# Side-chain replacements in a minibinder against an HNH endonuclease

The target is an HNH endonuclease from Clostridiaceae: MAQRSLRPCKQRGCKNLTRDITGYCLEHIHIYEERKAQRNKHYDKRIRYNKDKKYTKFYHSKEWERLREDILKTYNGIDIYSYYIENKIVIANTVHHIEEIKDNWDKRLDVDNLFPLSDVTHNNIHSLYSKDKKETQRLLVELLERFIKQFGISPLP

The starting binder has 75 residues: QKELVKVYPRKFTFEINGKSHDLKVFLYEYKDGSTYDYDLKIEPLDGNPKESSSLIEKIYPILFNIMISDVKQEQ

This is the structural model for those sequences.
């Protein structure tokens, strides 16, 4: 195995020699470690920023706003969860993705994945997802299917 | 003139700001020649009718659509 060449330490003004792959001597290897940690922080922030930007762009898209309005009209503007679970009529003001877009981007426009809720119920659903996501998703699918059957709703084209 | 064919009664509870309101809703079906006309009547079962009227006006189209959907499903 070839031994690495001795080279001057990369730190400005340092007289030490090093064989380390980073190019820093033992006295200054911490500078490399700090810069590496800083680059990793920036990379992680950039990835999160780009994902957040993608979701924000989707929720402001004309395609989503049109579908959201169609969904609310299709289901008579009511919170279907409150209708069946609480036996109350509550006005829906949001459309919830049963499989969230962060978990399944391909279903972001699927009508079968869209559920009308009030803001209050939407917050409660997030709490239920934390306890048992799969079971809560199954319930929402069942309630949506029950509402469609009970009221003779035609699917969106 | 149009003739009354059927009346469809139903009870609803609706909630706004944590306060529940009970309503009795009637859909009146009239035949006018070869077409059908519908009128909706909403009666608060409890509470102050005047306090409820502005809220009822906001939910009137929703209740109308629900009642119409019930009629079409039965037919």
């Amino acid at each position: 195995m070839a031994q690495r060449s001795l080279r001057p330490c990369k730190q400005r003004g340092c007289k030490n020699l090093t064989r380390d792959i980073t190019g820093y001597c033992l006295e200054h290897i911490h500078i490399y470690e700090e810069r590496k940690a800083q680059r990793n922080k920036h990379y992680d922030k950039r990835i999160r920023y780009n994902k957040d930007k993608k979701y924000t762009k989707f929720y402001h898209s004309k395609e989503w706003e049109r579908l959201r309005e169609d969904i609310l009209k299709t289901y008579n503007g009511i919170d279907i969860y409150s209708y069946y679970i609480e036996n109350k009529i509550v006005i829906a003001n949001t459309v919830h993705h049963i499989e969230e877009i962060k978990d399944n981007w391909d279903k972001r426009l699927d009508v079968d994945n869209l559920f009308p809720l009030s803001d209050v119920t939407h917050n409660n659903i997030h709490s239920l997802y934390s306890k048992d996501k799969k079971e809560t998703q199954r319930l929402l699918v069942e309630l949506l299917e029950r509402f469609i059957k009970q009221f003779g709703i035609s699917p969106l084209p | 003139q149009k003739e009354l064919v059927k009346v469809y009664p139903r009870k609803f509870t609706f909630e706004i700001n944590g306060k529940s309101h009970d309503l009795k809703v009637f859909l009146y079906e009239y035949k006018d020649g070869s077409t059908y006309d519908y009128d909706l009547k909403i009666e608060p079962l409890d509470g102050n009718p005047k306090e409820s009227s502005s809220l009822i006006e906001k939910i009137y189209p929703i209740l109308f659509n629900i009642m119409i959907s019930d009629v079409k499903q039965e037919q």

The site combines a target loop, carrying K88 and I89, with a hydrophobic surface around I78 and F151. On the binder's first strand, T13 and E15 form backbone hydrogen bonds with target I89, F12 and F14 rest against that residue, and E15 makes a salt bridge with target K88. On the binder's helix, I62 meets target I78, I66 meets I89 and F151, S69 touches F151, and Q73 hydrogen-bonds to the backbone of Q150.

All structures and outcomes here come from computation, not from experiment. Each variant is compared with the baseline, the best design so far.

## 1. F12I/F14H

The variant F12I/F14H scores below the starting design. Both binder phenylalanines lie against target I89, and without them the binder cannot be placed reliably. Isoleucine is smaller and histidine more polar, so poorer hydrophobic cover of I89 is a plausible cause, though the effects cannot be separated. The starting design remains the baseline.

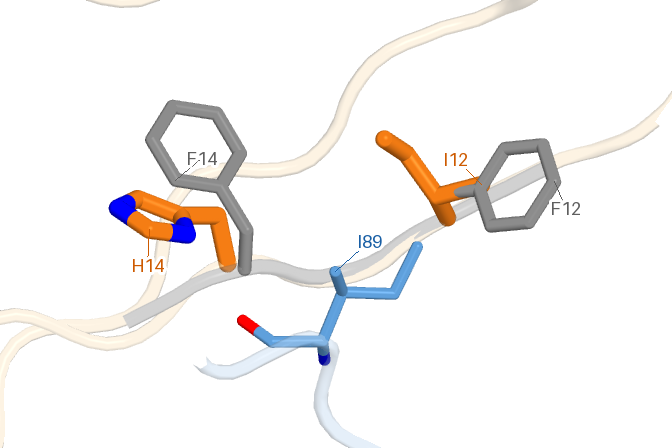
F12I/F14H laid onto the earlier pose beside target I89, with old side chains in gray, new ones in orange and target residues in blue. These views use one predicted model apiece and draw its polar contacts as dashes; a bond that most other predictions lack is treated as absent in the text.

## 2. I66M/Q73V

In the binder helix, I66M/Q73V is predicted to weaken binding. The original residues contact target I89 and F151 and the backbone of Q150, while the variant's position is uncertain. Valine has no side-chain group for hydrogen bonding, and methionine is more flexible than isoleucine. Either could matter, and neither is kept.

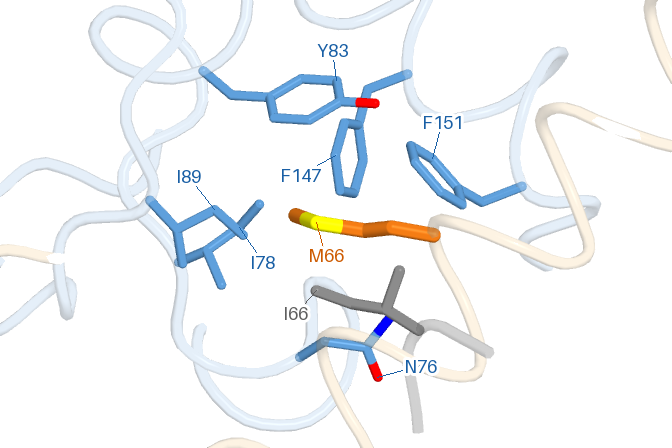
I66M among target I78, Y83, I89, F147 and F151.

## 3. F14N/I62V

The pair F14N/I62V comes out behind in the prediction and is discarded. In the baseline, binder F14 covers target I89 and binder I62 covers target I78. No dependable arrangement emerges for the variant, but both replacements remove nonpolar surface, which may leave these target isoleucines less well buried.

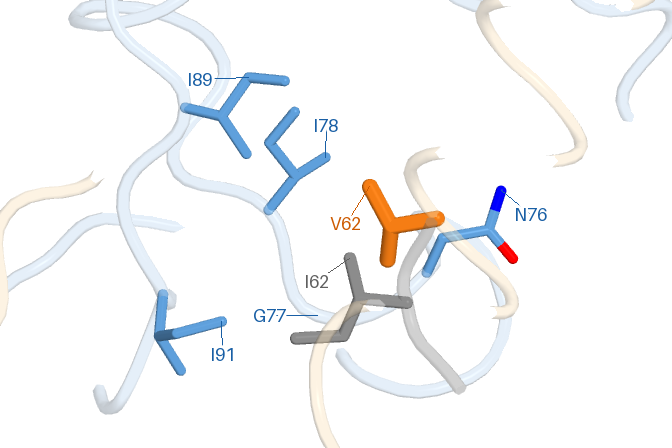
I62V near target N76, I78, I89 and I91.

## 4. F14R

On its own, F14R scores below the baseline. A charged, flexible side chain takes the place of the ring against target I89, and the model no longer settles on a binding mode. This isolated result suggests that binder position 14 prefers a hydrophobic residue, consistent with the histidine and asparagine variants. F14 stays.

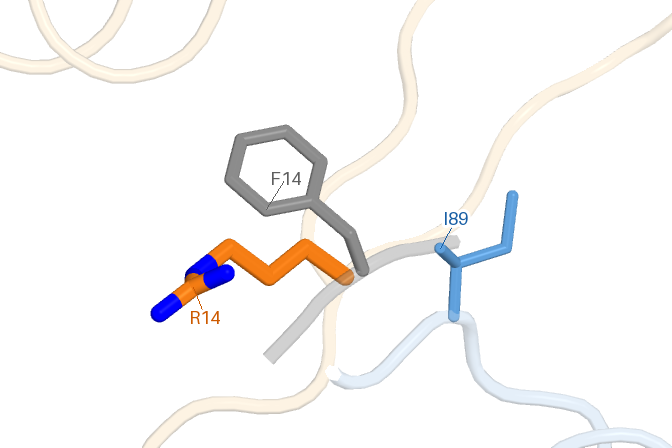
F14R laid onto the earlier pose, next to target I89.

## 5. R10M/N65D

Together, R10M/N65D are predicted to destabilize the complex. Binder R10 has no persistent contact with the target, and N65 only grazes target N76. The variant is more negatively charged and has no reliable placement, but these sparse contacts do not explain the result. The baseline is unchanged.

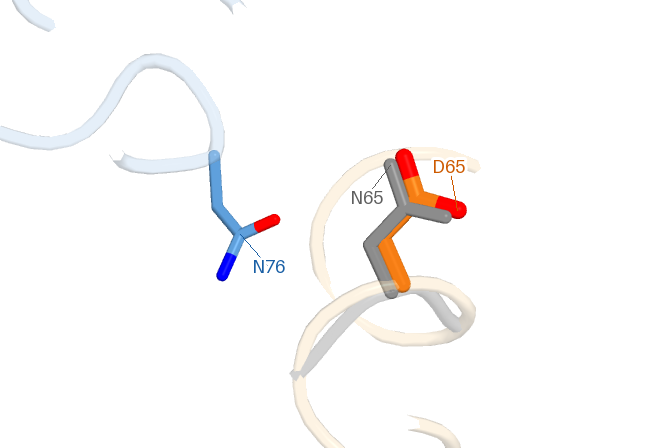
N65D laid onto the earlier pose, beside target N76.

## 6. D70E

The single replacement D70E comes out ahead in the prediction. Binder D70 has no steady partner on the target, whereas E70 forms a hydrogen bond with target Y83. Glutamate keeps the charge and adds a methylene group, which probably gives the carboxylate the reach it needs. E70 enters the baseline.

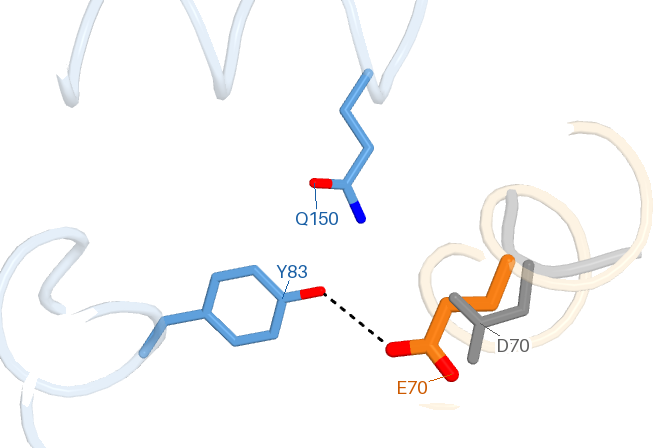
D70E with target Y83 and Q150, the old binder laid onto the new pose.

## 7. I66K/E70D

With I66K/E70D, the design scores below the new baseline. Binder I66 had been nestled against target Y83, I89 and F151; K66 instead hydrogen-bonds to N87, and the return to D70 gives up the bond to Y83.

The whole binder shifts. Its N17, L55 and K58 gain contacts with target N93, I91 and N76, respectively, but T13 loses its hold on K88 and I89, and S69 its hydrogen bond to Q150. Lysine probably suits the hydrophobic patch poorly, although undoing D70E could itself account for a decline. Neither replacement is retained.

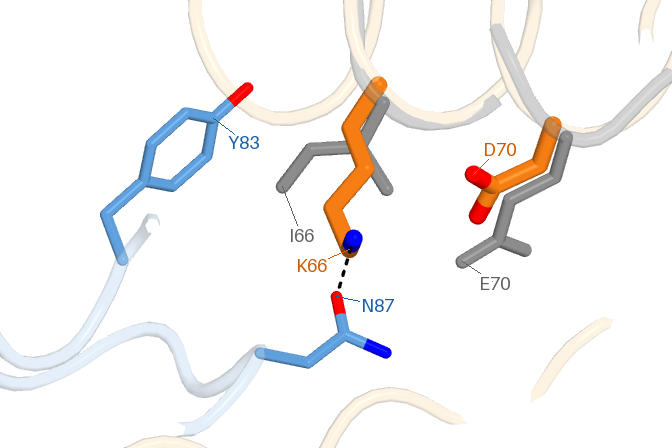
I66K/E70D with target Y83 and N87, the old binder laid onto the new pose.

## 8. T13Q/I62L

The combination T13Q/I62L is predicted to weaken binding and is set aside. Binder T13 leans on target K88 and pairs with the backbone of I89, while binder I62 contacts I78. The variant yields no trustworthy geometry. Both replacements remove branching at the β-carbon, which might reduce strand preference at position 13 or alter the fit at 62.

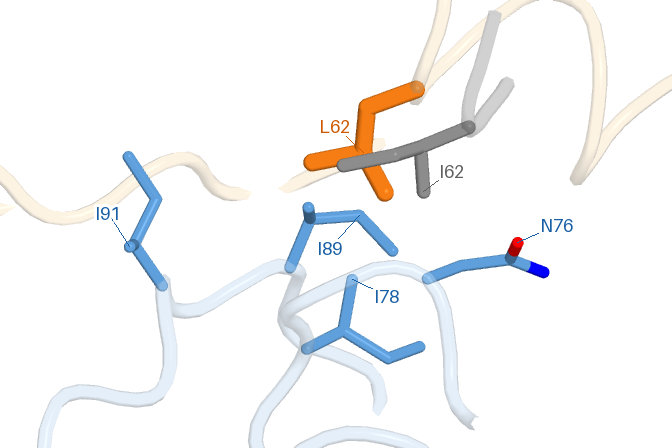
I62L among target N76, I78, I89 and I91.

## 9. S20D/I66L

The variant S20D/I66L scores far above the baseline. On the binder's second strand, S20 had no lasting target contact, but D20 forms a salt bridge with target K88. In the helix, L66 keeps the contact with target F151 and exchanges Y83 and I89 for I78 and F147. Nearby, binder E70 leaves Y83 to hydrogen-bond with Q150 and lie against F151, S69 loses its bond to Q150, and Q73 gains contact with target G152.

Charge pairing and a better hydrophobic fit may both contribute, and both replacements are carried forward.

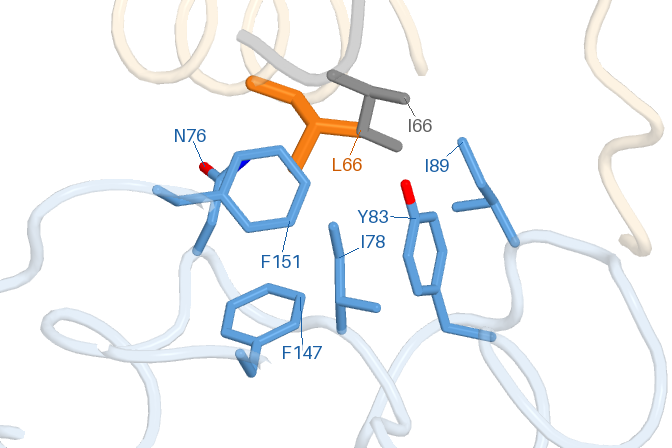
I66L surrounded by target I78, Y83, I89, F147 and F151.

## 10. T13D/E70R

In the prediction, T13D/E70R comes out far behind. The baseline uses T13 against target K88 and I89, and E70 against Q150 and F151; the variant cannot be positioned with confidence. Aspartate generally favors strands less than threonine does, and arginine reverses the charge at position 70 while adding bulk. Either might disturb the interface, and T13 and E70 remain.

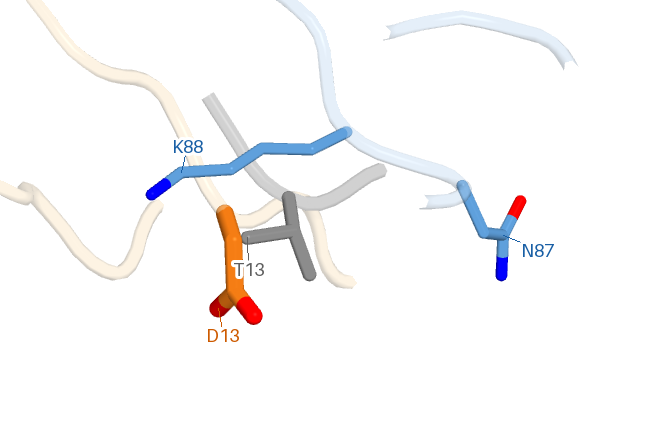
T13D beside target N87 and K88.

## 11. K58I/Q73N

The replacements K58I/Q73N are predicted to strengthen binding. Binder position 58 only brushes target I91, before and after. At position 73, asparagine preserves the hydrogen bond to the backbone of target K149 and adds one to that of Q150, still touching F151 and G152. The shorter amide may fit this helix end better, although its effect is not isolated from K58I. Both join the baseline.

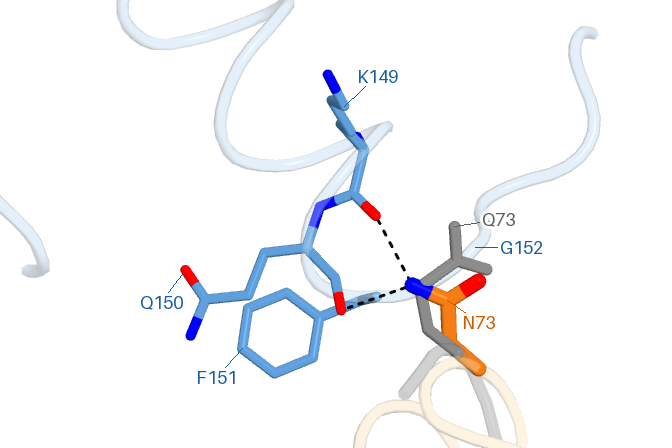
Q73N with target K149, Q150, F151 and G152, the old binder laid onto the new pose.

## 12. E15D/I62M

The pair E15D/I62M scores below the baseline and is dropped. Binder D15 retains the backbone pairing with target I89 and the contact with V90, but lacks the salt bridge that E15 made with K88. M62 adds packing against target N76 and I89, while binder F14 loses touch with I91. Aspartate may be too short to reach the lysine, or methionine may crowd its neighbors.

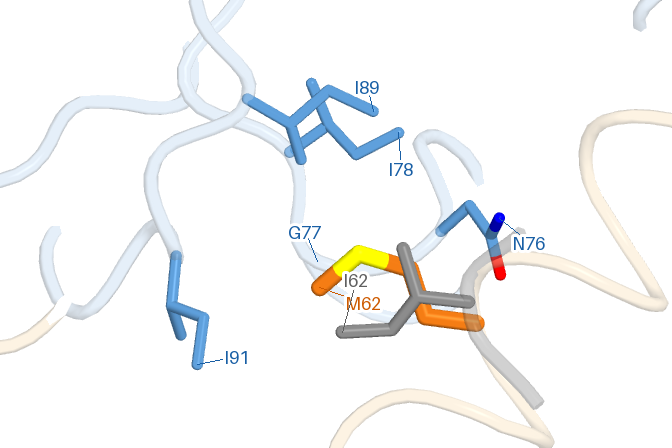
I62M near target N76, I78, I89 and I91.

## 13. S52A/I59V

Introducing S52A/I59V is predicted to stabilize the complex. Neither binder position makes a sustained target contact in either form, so the interface offers no explanation. Alanine favors helices more than serine does, making an effect within the binder conceivable. The variant becomes the baseline.

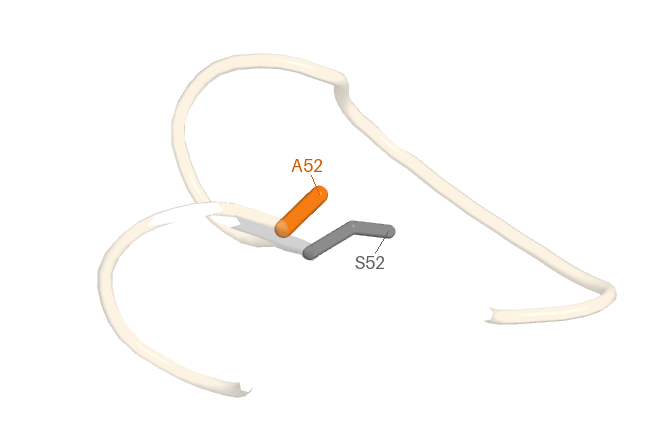
S52A, with no target residue close enough to be drawn.

## 14. I62S/L66G

With I62S/L66G, the binder scores far below the baseline. Its I62 and L66 together cover target I78, I91, F147 and F151, and no convincing bound arrangement is found without them. Loss of this hydrophobic surface is the likely cause, and glycine may also loosen the helix. Both larger residues are kept.

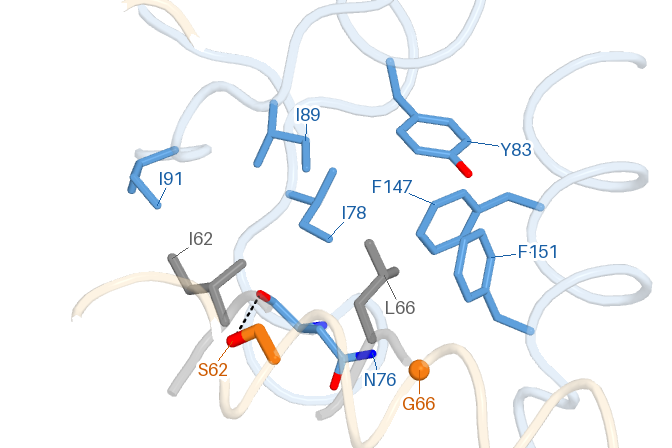
I62S/L66G facing target I78, I89, I91, F147 and F151.

## 15. D20L/L66I

The variant D20L/L66I comes out far behind in the prediction. Binder L20 cannot form the salt bridge and scarcely reaches target K88. I66 keeps F151 but loses I78 and F147. Binder E15 also parts from target V90, and the hydrogen bonds from the I62 backbone to N76 and from E70 to Q150 disappear.

The result agrees with variant 9, but the same positions again change together, so their contributions remain unresolved. D20 and L66 stay.

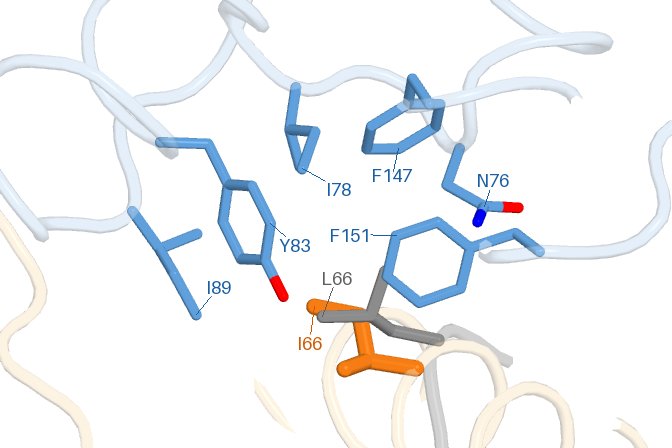
L66I among target I78, Y83, I89, F147 and F151.

## 16. K2R/P9T

The combination K2R/P9T scores about level with the baseline. Binder position 2 lies in a loop and position 9 in the first strand, and neither engages the target steadily before or after replacement. This fits the neutral outcome, and the baseline stands.

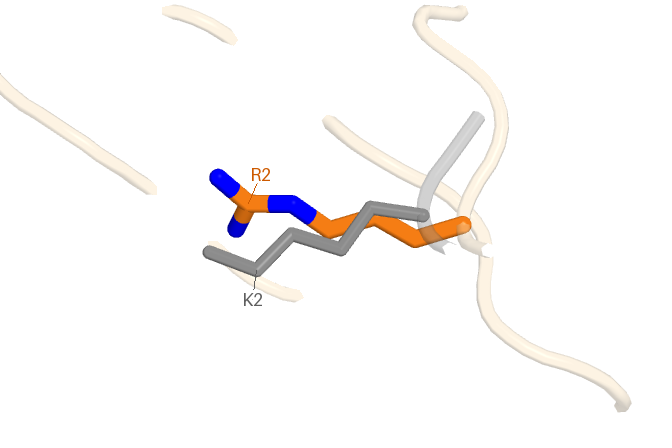
K2R, with no target residue near enough to appear.

## The final design

The best design is variant 13, which carries S20D/S52A/K58I/I59V/I66L/D70E/Q73N. It scores far above the start, and its interface is predicted with confidence.

Its sequence is: QKELVKVYPRKFTFEINGKDHDLKVFLYEYKDGSTYDYDLKIEPLDGNPKEASSLIEIVYPILFNLMISEVKNEQ

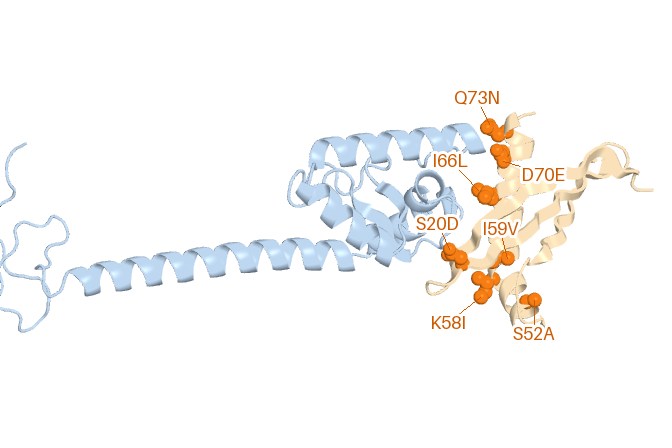
The final complex, with the target in pale blue, the binder in pale orange and side chains that differ from the start as orange spheres.

## What this target wants from a binder

The predictions favor a strand that pairs with the backbone of target I89 through binder T13 and E15, with phenylalanines at 12 and 14 covering the nearby isoleucines. They also favor acidic side chains that can reach target K88: glutamate at 15 and aspartate at 20.

On the binder helix, the preferred combination is isoleucine at 62 and leucine at 66, against target I78, I91, F147 and F151. Shape appears to matter as well as hydrophobicity. Farther along, S69 touches target F151, while glutamate at 70 and asparagine at 73 supply hydrogen bonds around K149 and Q150.

The predictions argue against polar or charged residues at 14, very small residues at 62 and 66, lysine at 66, and shortened acids at 15 or 70. Variants that replace T13 or reverse the charge at 70 also fall behind. Only F14R and D70E are tested alone, so the other preferences are inferences from paired replacements.